# Changing a minibinder against a Streptomyces putative membrane protein

The target is a putative membrane protein from Streptomyces, possibly just one domain of it.

Target sequence: MSLSFRNSYRTLVSVAYIKRFPNCPEGWLKRGWWNIQPGATVTVDGANVSAVNRFWYFHAEATDGAVWAGPIVTCVTNNAFEWCLNRCDPPTRNEGFREFDVNGFTNFTINLTP

Starting binder: YKRRIFNYEASKKAVEELKKNGLIEEFQKYLKERYGEDVPESEILGLERLSILYYALEFLEEKKKQ

Computed backbone of the complex, before any changes:
């Protein structure tokens, strides 16, 4: 059981994600970063992806400036982080996250393409 | 240039306002027309989709401009 990202882009891509997480005050947890070489697949979460909530969010950024983003903008930091949604410890930057639906599956892979 | 941060608390209040003012069906039409989404009331009120929370605040902000 896992959430994974495959890098089908031409440069290194760094990924962060948001999941439902009842232990946070807002009920959401954001985690980053996984650095994924071209052609590689990385598992970022070992859970049954539908166990708590089927809707997840991700942000990905490539070293050449390509971005996979969406309208859910929240603060992140350059170092590895694991923060409840409203946590913003400086230094931060704001990045947009995109919704995806794992649709009741226990495993899910996001394929990052051009 | 900074993107505007998603305001989770304001978006939750926007959903509460939709329910209180009988706007859920109008919001569902908005979602269908603008984003092509058929979203049941239970998903809107359940707070389990950050995108719906975002759209609820967007919808109310646009109504104020009308």
């Amino acid at each position: 059981m896992s959430l994974s990202f495959r890098n089908s882009y031409r440069t290194l891509v760094s990924v962060a994600y948001i999941k439902r997480f009842p232990n946070c005050p807002e009920g959401w947890l954001k985690r980053g970063w996984w650095n994924i070489q071209p052609g590689a697949t990385v598992t970022v979460d070992g859970a049954n992806v539908s166990a708590v909530n089927r809707f997840w969010y991700f942000h990905a950024e490539a070293t050449d400036g390509a971005v996979w983003a969406g309208p859910i903008v929240t603060c992140v930091t350059n170092n590895a982080f694991e923060w409840c949604l409203n946590r913003c410890d400086p230094p931060t930057r704001n990045e947009g996250f995109r919704e995806f639906d794992v649709n009741g599956f226990t495993n899910f892979t996001i394929n990052l393409t051009p | 240039y900074k993107r505007r941060i998603f305001n989770y608390e304001a978006s939750k209040k926007a959903v509460e306002e939709l329910k209180k003012n009988g706007l859920i069906e109008e919001f569902q039409k908005y979602l269908k027309e603008r984003y092509g989404e058929d979203v049941p009331e239970s998903e809107i009120l359940g707070l389990e989709r950050l995108s719906i929370l975002y759209y609820a605040l967007e919808f109310l902000e646009e109504k104020k401009k009308q």

Every structure and effect described here comes from computational prediction, not from measurement.

## Helix 4 and the loop before it

What happens to binding with S51->T, at the start of the binder's helix 4? It is predicted to improve. Threonine keeps serine's hydrogen bond to the target's E99, and the binder's E43 now rests against the target's F55. The added methyl group may steady the hydroxyl in a useful position. This variant becomes the template, the design on which further changes are made.

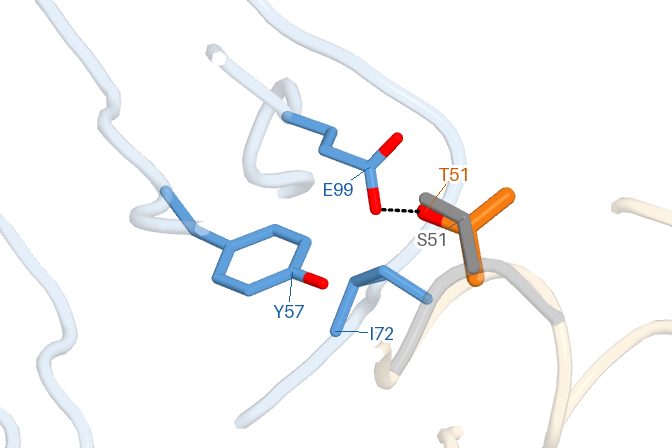
S51->T beside the target's Y57, I72 and E99, with the old side chain gray, the new one orange and target residues blue. The close-ups each come from a single predicted structure, whose polar contacts are dashed; some don't hold up in repeat predictions, and the text doesn't count them.

Does L50->S, one position earlier, raise, lower or preserve binding? It lowers predicted binding sharply. Leucine lies against the target's W28, Y57 and I72, whereas serine keeps only the Y57 contact and the backbone hydrogen bond to it. The binder's Y8 and E43 also lose contacts. A small polar side chain probably leaves this hydrophobic patch unfilled.

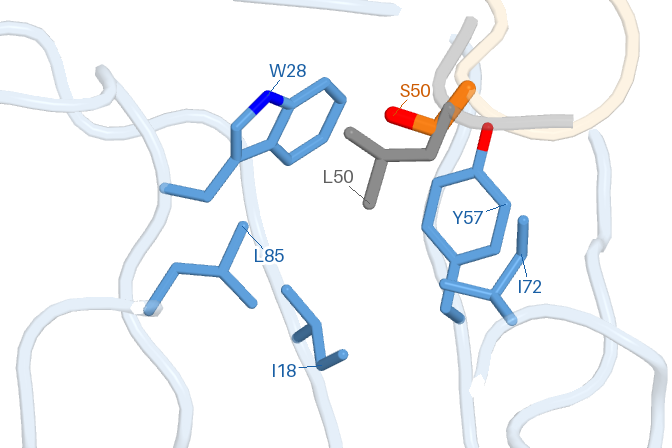
L50->S with the target's W28, Y57 and I72.

Would L50->V make a stronger or weaker binder? A much weaker one, in the prediction. Valine touches the same target residues and keeps the backbone hydrogen bond, so the contacts don't explain the drop. Being shorter and branched nearer the backbone, it may fill the space less well than leucine, which stays.

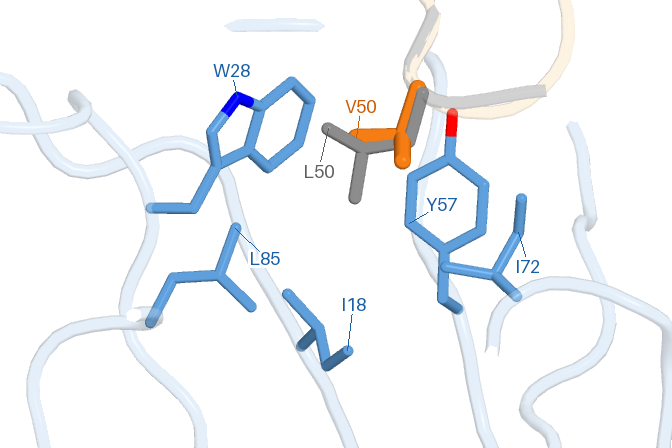
L50->V with the target's W28, Y57 and I72.

Where does a variant with L47->Y and E48->H, in the preceding loop, land relative to the template? It is computed to be on par. These positions keep their hydrogen bonds to the target's R20 and N53, respectively, and the binder's R3 picks up contact with the target's V73. Both bonds use the binder's backbone, which may be why the new side chains are tolerated. Neither change is kept.

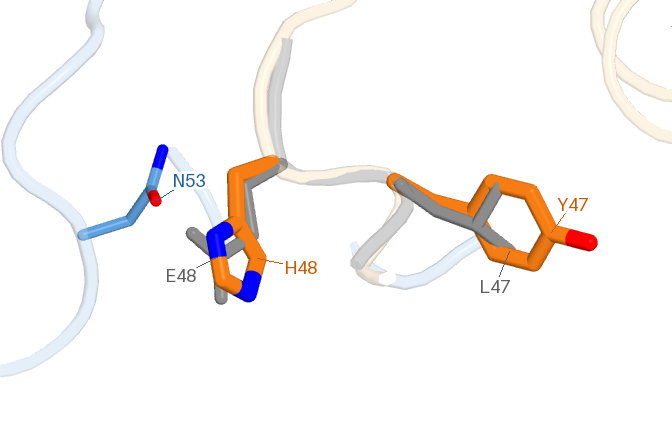
L47->Y and E48->H with the target's N53.

## The N-terminal loop, helix 1 and positions 47 to 49

Could I5->W, in the N-terminal loop, give the binder a tighter hold? No, the modelled hold is far looser. Isoleucine touches the target's N94, and tryptophan extends that contact to T74, C75 and C88. Touching more is not necessarily fitting better, and the bulky ring may be hard to accommodate without disturbing the loop.

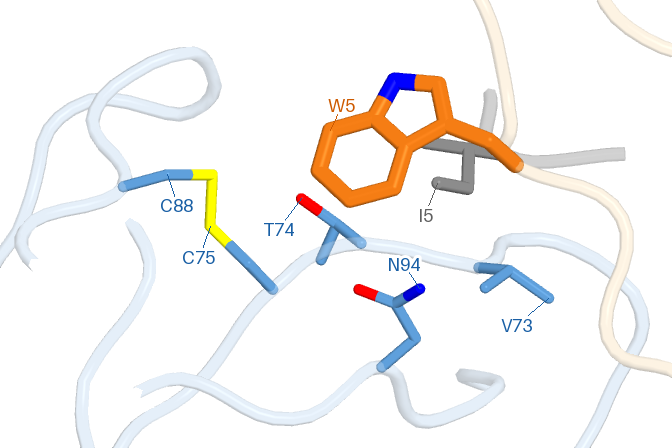
I5->W with the target's T74, C75, C88 and N94.

Suppose Y8->K in helix 1 is paired with R49->I in the loop before helix 4: what happens to binding? Predicted binding falls steeply, and the binder can no longer be placed reliably. In the template, Y8 hydrogen-bonds to the backbone of the target's E26 and lies against E26, W28 and L85. The binder's R49 rests on the target's F55 and forms a salt bridge with E99. The pair removes both an aromatic ring and that bridging charge, so the blame can't be divided.

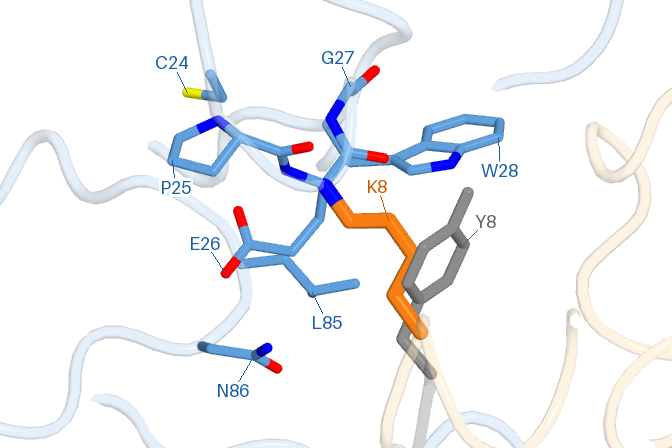
Y8->K, laid onto the template's pose, near the target's E26, W28 and L85.

How does binding respond to L47->R on its own? It is expected to weaken. The backbone hydrogen bond to the target's R20 disappears, and the new arginine only grazes R20 and W28. The binder's E43 also comes away from the target's F55. A positive charge near R20 may unsettle a loop that accepted the uncharged tyrosine.

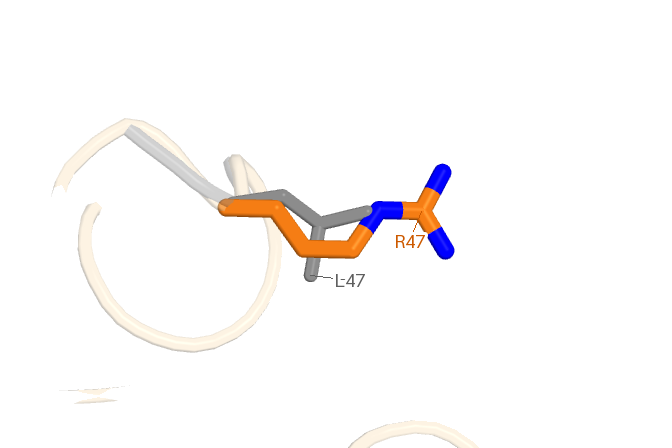
L47->R, with no target residue close enough to be drawn.

Does A10->E, in helix 1, raise, lower or preserve binding? The prediction is that it lowers it. Neither residue makes lasting contact with the target, though the binder's E43 again loses touch with the target's F55. Any effect is probably indirect, perhaps through the way the binder's helices fit together.

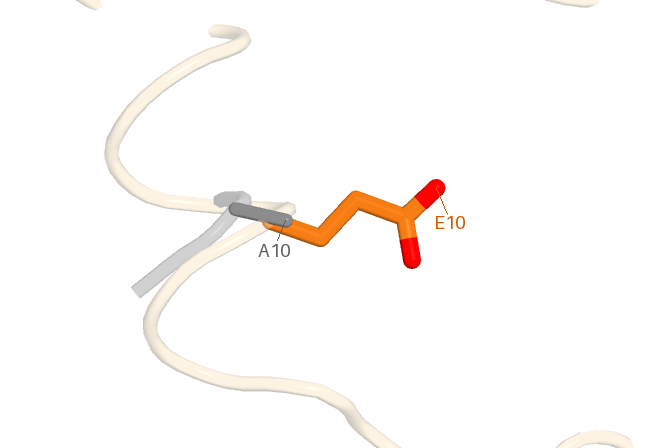
A10->E, with no target residue near enough to show.

Is the binder stronger or weaker with E9->M in helix 1 together with R49->P? It is predicted to be far weaker, with no dependable placement on the target. E9 had hydrogen-bonded to the target's N86 while sitting near the like charge of E26. Methionine would remove that repulsion but forfeit the bond, while proline cannot form the salt bridge to the target's E99 and restricts the backbone. Losing R49 is a plausible cause, but this round doesn't isolate it.

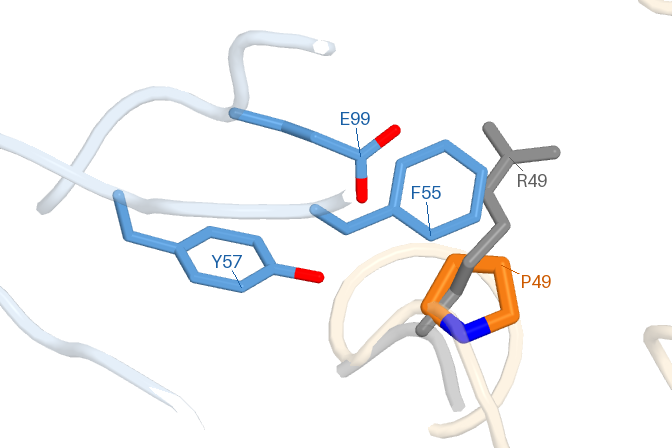
R49->P with the target's F55, Y57 and E99.

Where does F6->W, in the N-terminal loop, land relative to the template? Below it in predicted binding. Both residues touch the target's I72 and form a backbone-to-backbone hydrogen bond with V73, but tryptophan loses phenylalanine's contact with L85. The binder's R3 gains contacts with the target's V73 and N94, apparently without making up for it. The larger ring may fit less neatly between I72 and L85.

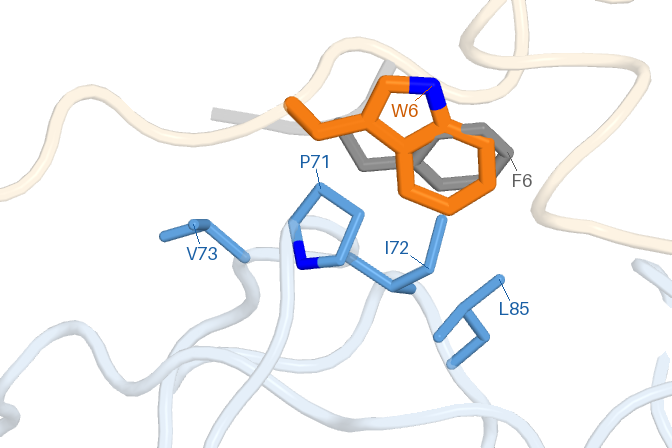
F6->W with the target's I72, V73 and L85.

## Positions 48 to 51

Could E48->R with L50->V tighten the hold? No, the computed hold loosens greatly. Position 48 keeps its backbone hydrogen bond to the target's N53, and valine keeps leucine's partners, while the binder's Y8 slips off the target's L85. L50->V alone produces a large drop, so it could account for this one, and little can be said about the arginine.

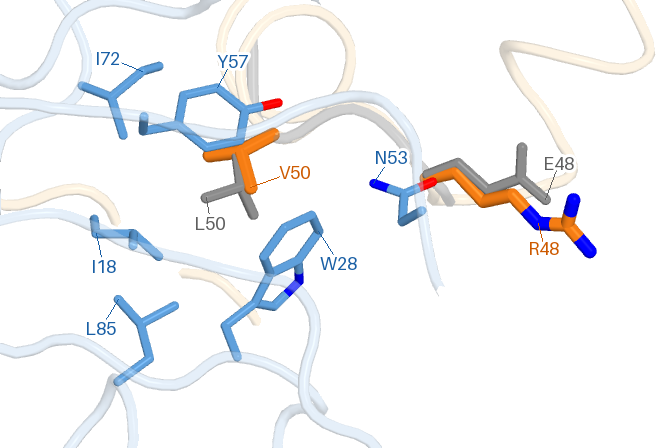
E48->R and L50->V with the target's W28, N53, Y57 and I72.

If L50->S and T51->M go in together, what happens to binding? It decreases greatly in the prediction, and the binder's position becomes uncertain. The pair removes the leucine that covers the target's W28, Y57 and I72, along with the hydroxyl that bonds to E99. Serine at 50 is very costly by itself, so methionine's share is unknown.

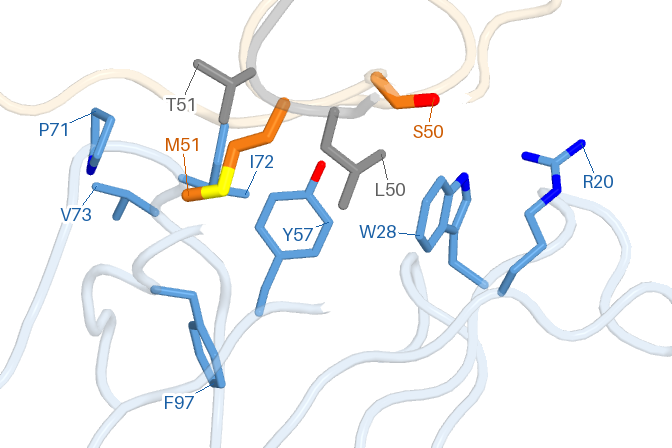
L50->S and T51->M, laid onto the template's pose, near the target's W28, Y57, P71 and I72.

What does E48->N do to binding? Predicted binding improves. Asparagine keeps the backbone hydrogen bond to the target's N53 and adds a side-chain one. Its short, neutral amide can both donate and accept hydrogen bonds, which probably suits this polar spot. The template now carries N48 as well as T51.

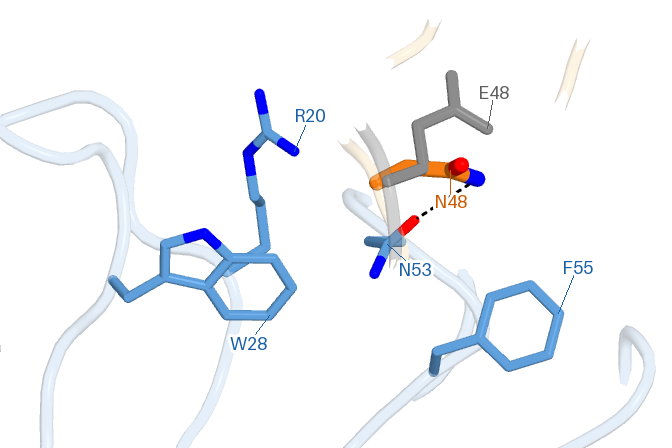
E48->N with the target's R20, W28, N53 and F55.

Do R49->F and T51->M together raise, lower or preserve binding? They lower modelled binding by a wide margin. Phenylalanine still lies on the target's F55 and methionine touches P71, I72 and E99, but the salt bridge and hydrogen bond to E99 are gone. The binder's E43 also leaves F55, and N48 loses its side-chain bond to the target's N53. Nonpolar contact seems a poor substitute for polar partners to E99, though neither change is tested alone.

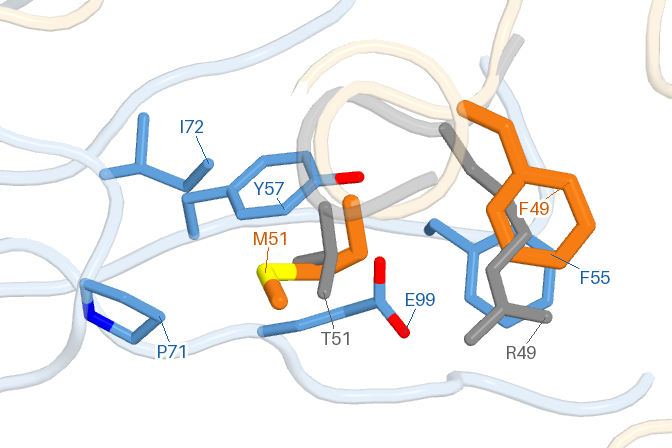
R49->F and T51->M with the target's F55, P71, I72 and E99.

## The N-terminal loop and helices 1, 2 and 4

Would I5->V make a stronger or weaker binder? Neither, as predicted binding is comparable. Valine touches the target's V73 in place of N94, suggesting that the N94 contact is dispensable. The template keeps isoleucine.

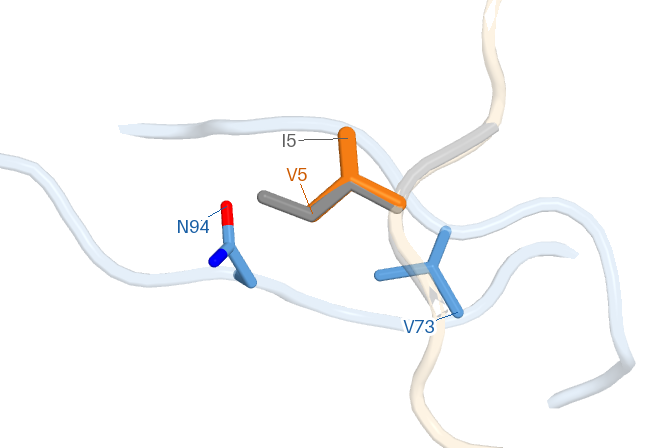
I5->V with the target's V73 and N94.

Where does E25->K, in helix 2, land relative to the template? About level, by computation. Neither side chain has a steady contact with the target, which probably explains why reversing the charge matters so little. The change is not carried forward.

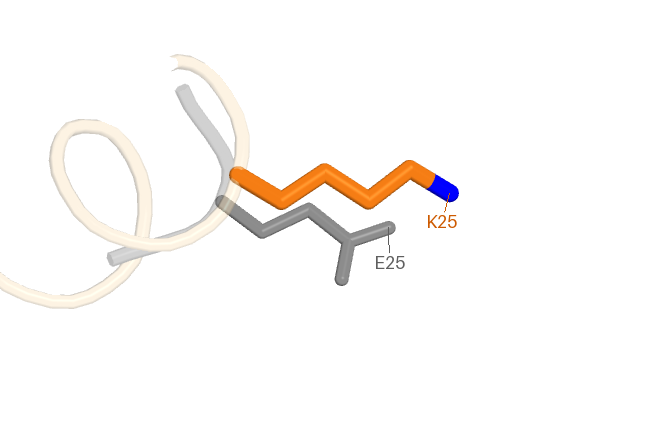
E25->K, with no target residue close enough to appear.

Could F6->L give a tighter hold? No, a looser one is predicted. The backbone hydrogen bond with the target's V73 survives, but side-chain contact with I72 and L85 is lost. Elsewhere, the binder's L50 reaches the target's I18, and the binder's Y54 leaves the target's P71. With tryptophan also scoring below the template, phenylalanine's size and shape appear best suited to spanning I72 and L85.

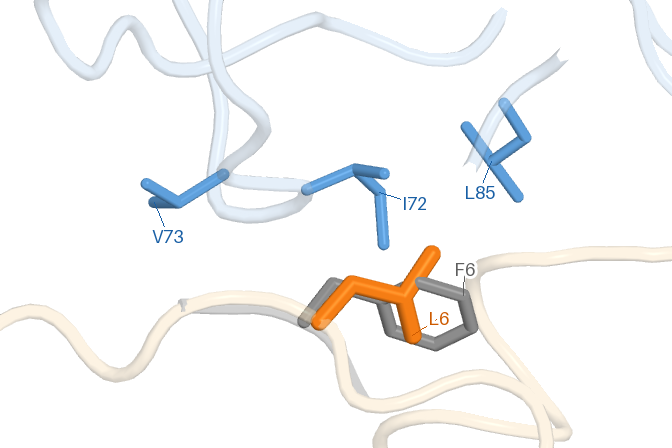
F6->L with the target's I72, V73 and L85.

Suppose I5->L is introduced: what happens to binding? It is expected to stay roughly put. Leucine keeps the contact with the target's N94 and adds V73 and T74, to no clear benefit. The position seems to accept modest aliphatic side chains interchangeably, and isoleucine remains.

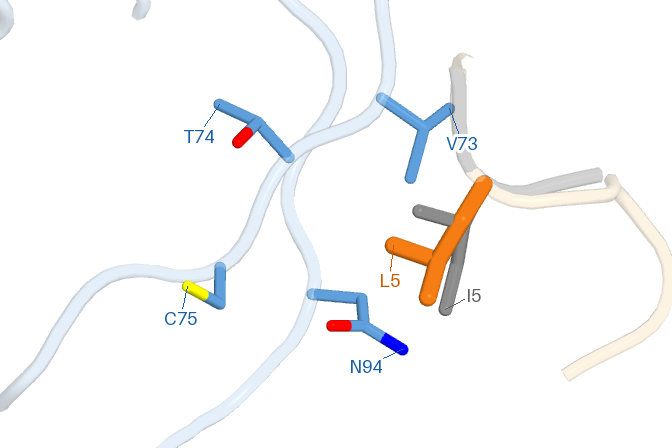
I5->L with the target's V73, T74 and N94.

What happens to binding with Y8->L in helix 1 and Y54->F in helix 4? It improves in the prediction. Leucine still touches the target's E26 but gives up tyrosine's hydrogen bond to that backbone and its contact with L85. Phenylalanine keeps the contacts with the target's P71 and I72, a nonpolar surface that may not need a hydroxyl. The binder's N48 now rests against the target's N53, and its side-chain hydrogen bond shifts to R20. Neither change can be credited separately, and both are kept.

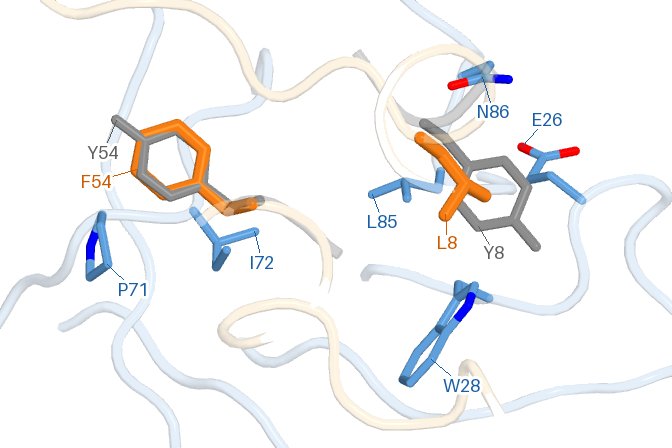
Y8->L and Y54->F with the target's E26, P71, I72 and L85.

## The resulting design

The best design combines Y8->L, E48->N, S51->T and Y54->F. It is predicted to bind far better than the starting binder, with a confidently modelled interface.

Its sequence: YKRRIFNLEASKKAVEELKKNGLIEEFQKYLKERYGEDVPESEILGLNRLTILFYALEFLEEKKKQ

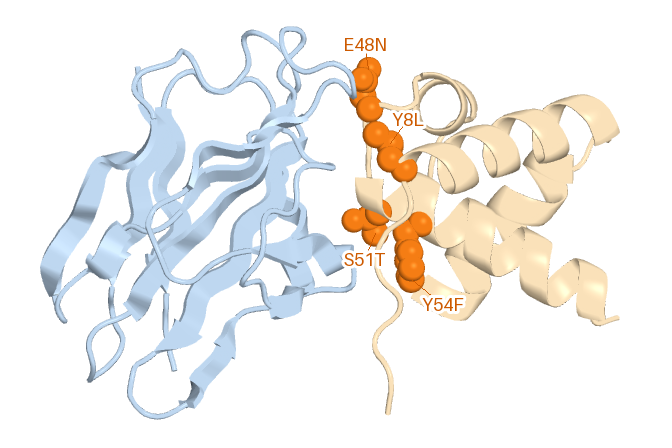
The whole complex, with the target pale blue, the binder pale orange and side chains that differ from the start as orange spheres.

## What this target wants from a binder

The predictions favor closely fitted hydrophobic side chains around the target's I72. The binder's L50 covers the target's W28, Y57 and I72, and neither serine nor valine can stand in for it. The binder's F6 spans the target's I72 and L85 while its backbone pairs with V73, and it outperforms both tryptophan and leucine. Phenylalanine at 54, over the target's P71 and I72, is favored together with leucine at 8, beside E26.

Next to that patch, the predictions favor polar partners: arginine at 49 and threonine at 51 for the target's E99, and asparagine at 48 for its N53 and R20. Every variant lacking R49 fares far worse, although each also carries a second change.

Position 5 accepts isoleucine, valine or leucine, and position 25 takes either charge. The predictions argue against tryptophan at 5, arginine at 47, glutamate at 10, and trading the polar bonds to the target's E99 for nonpolar contact.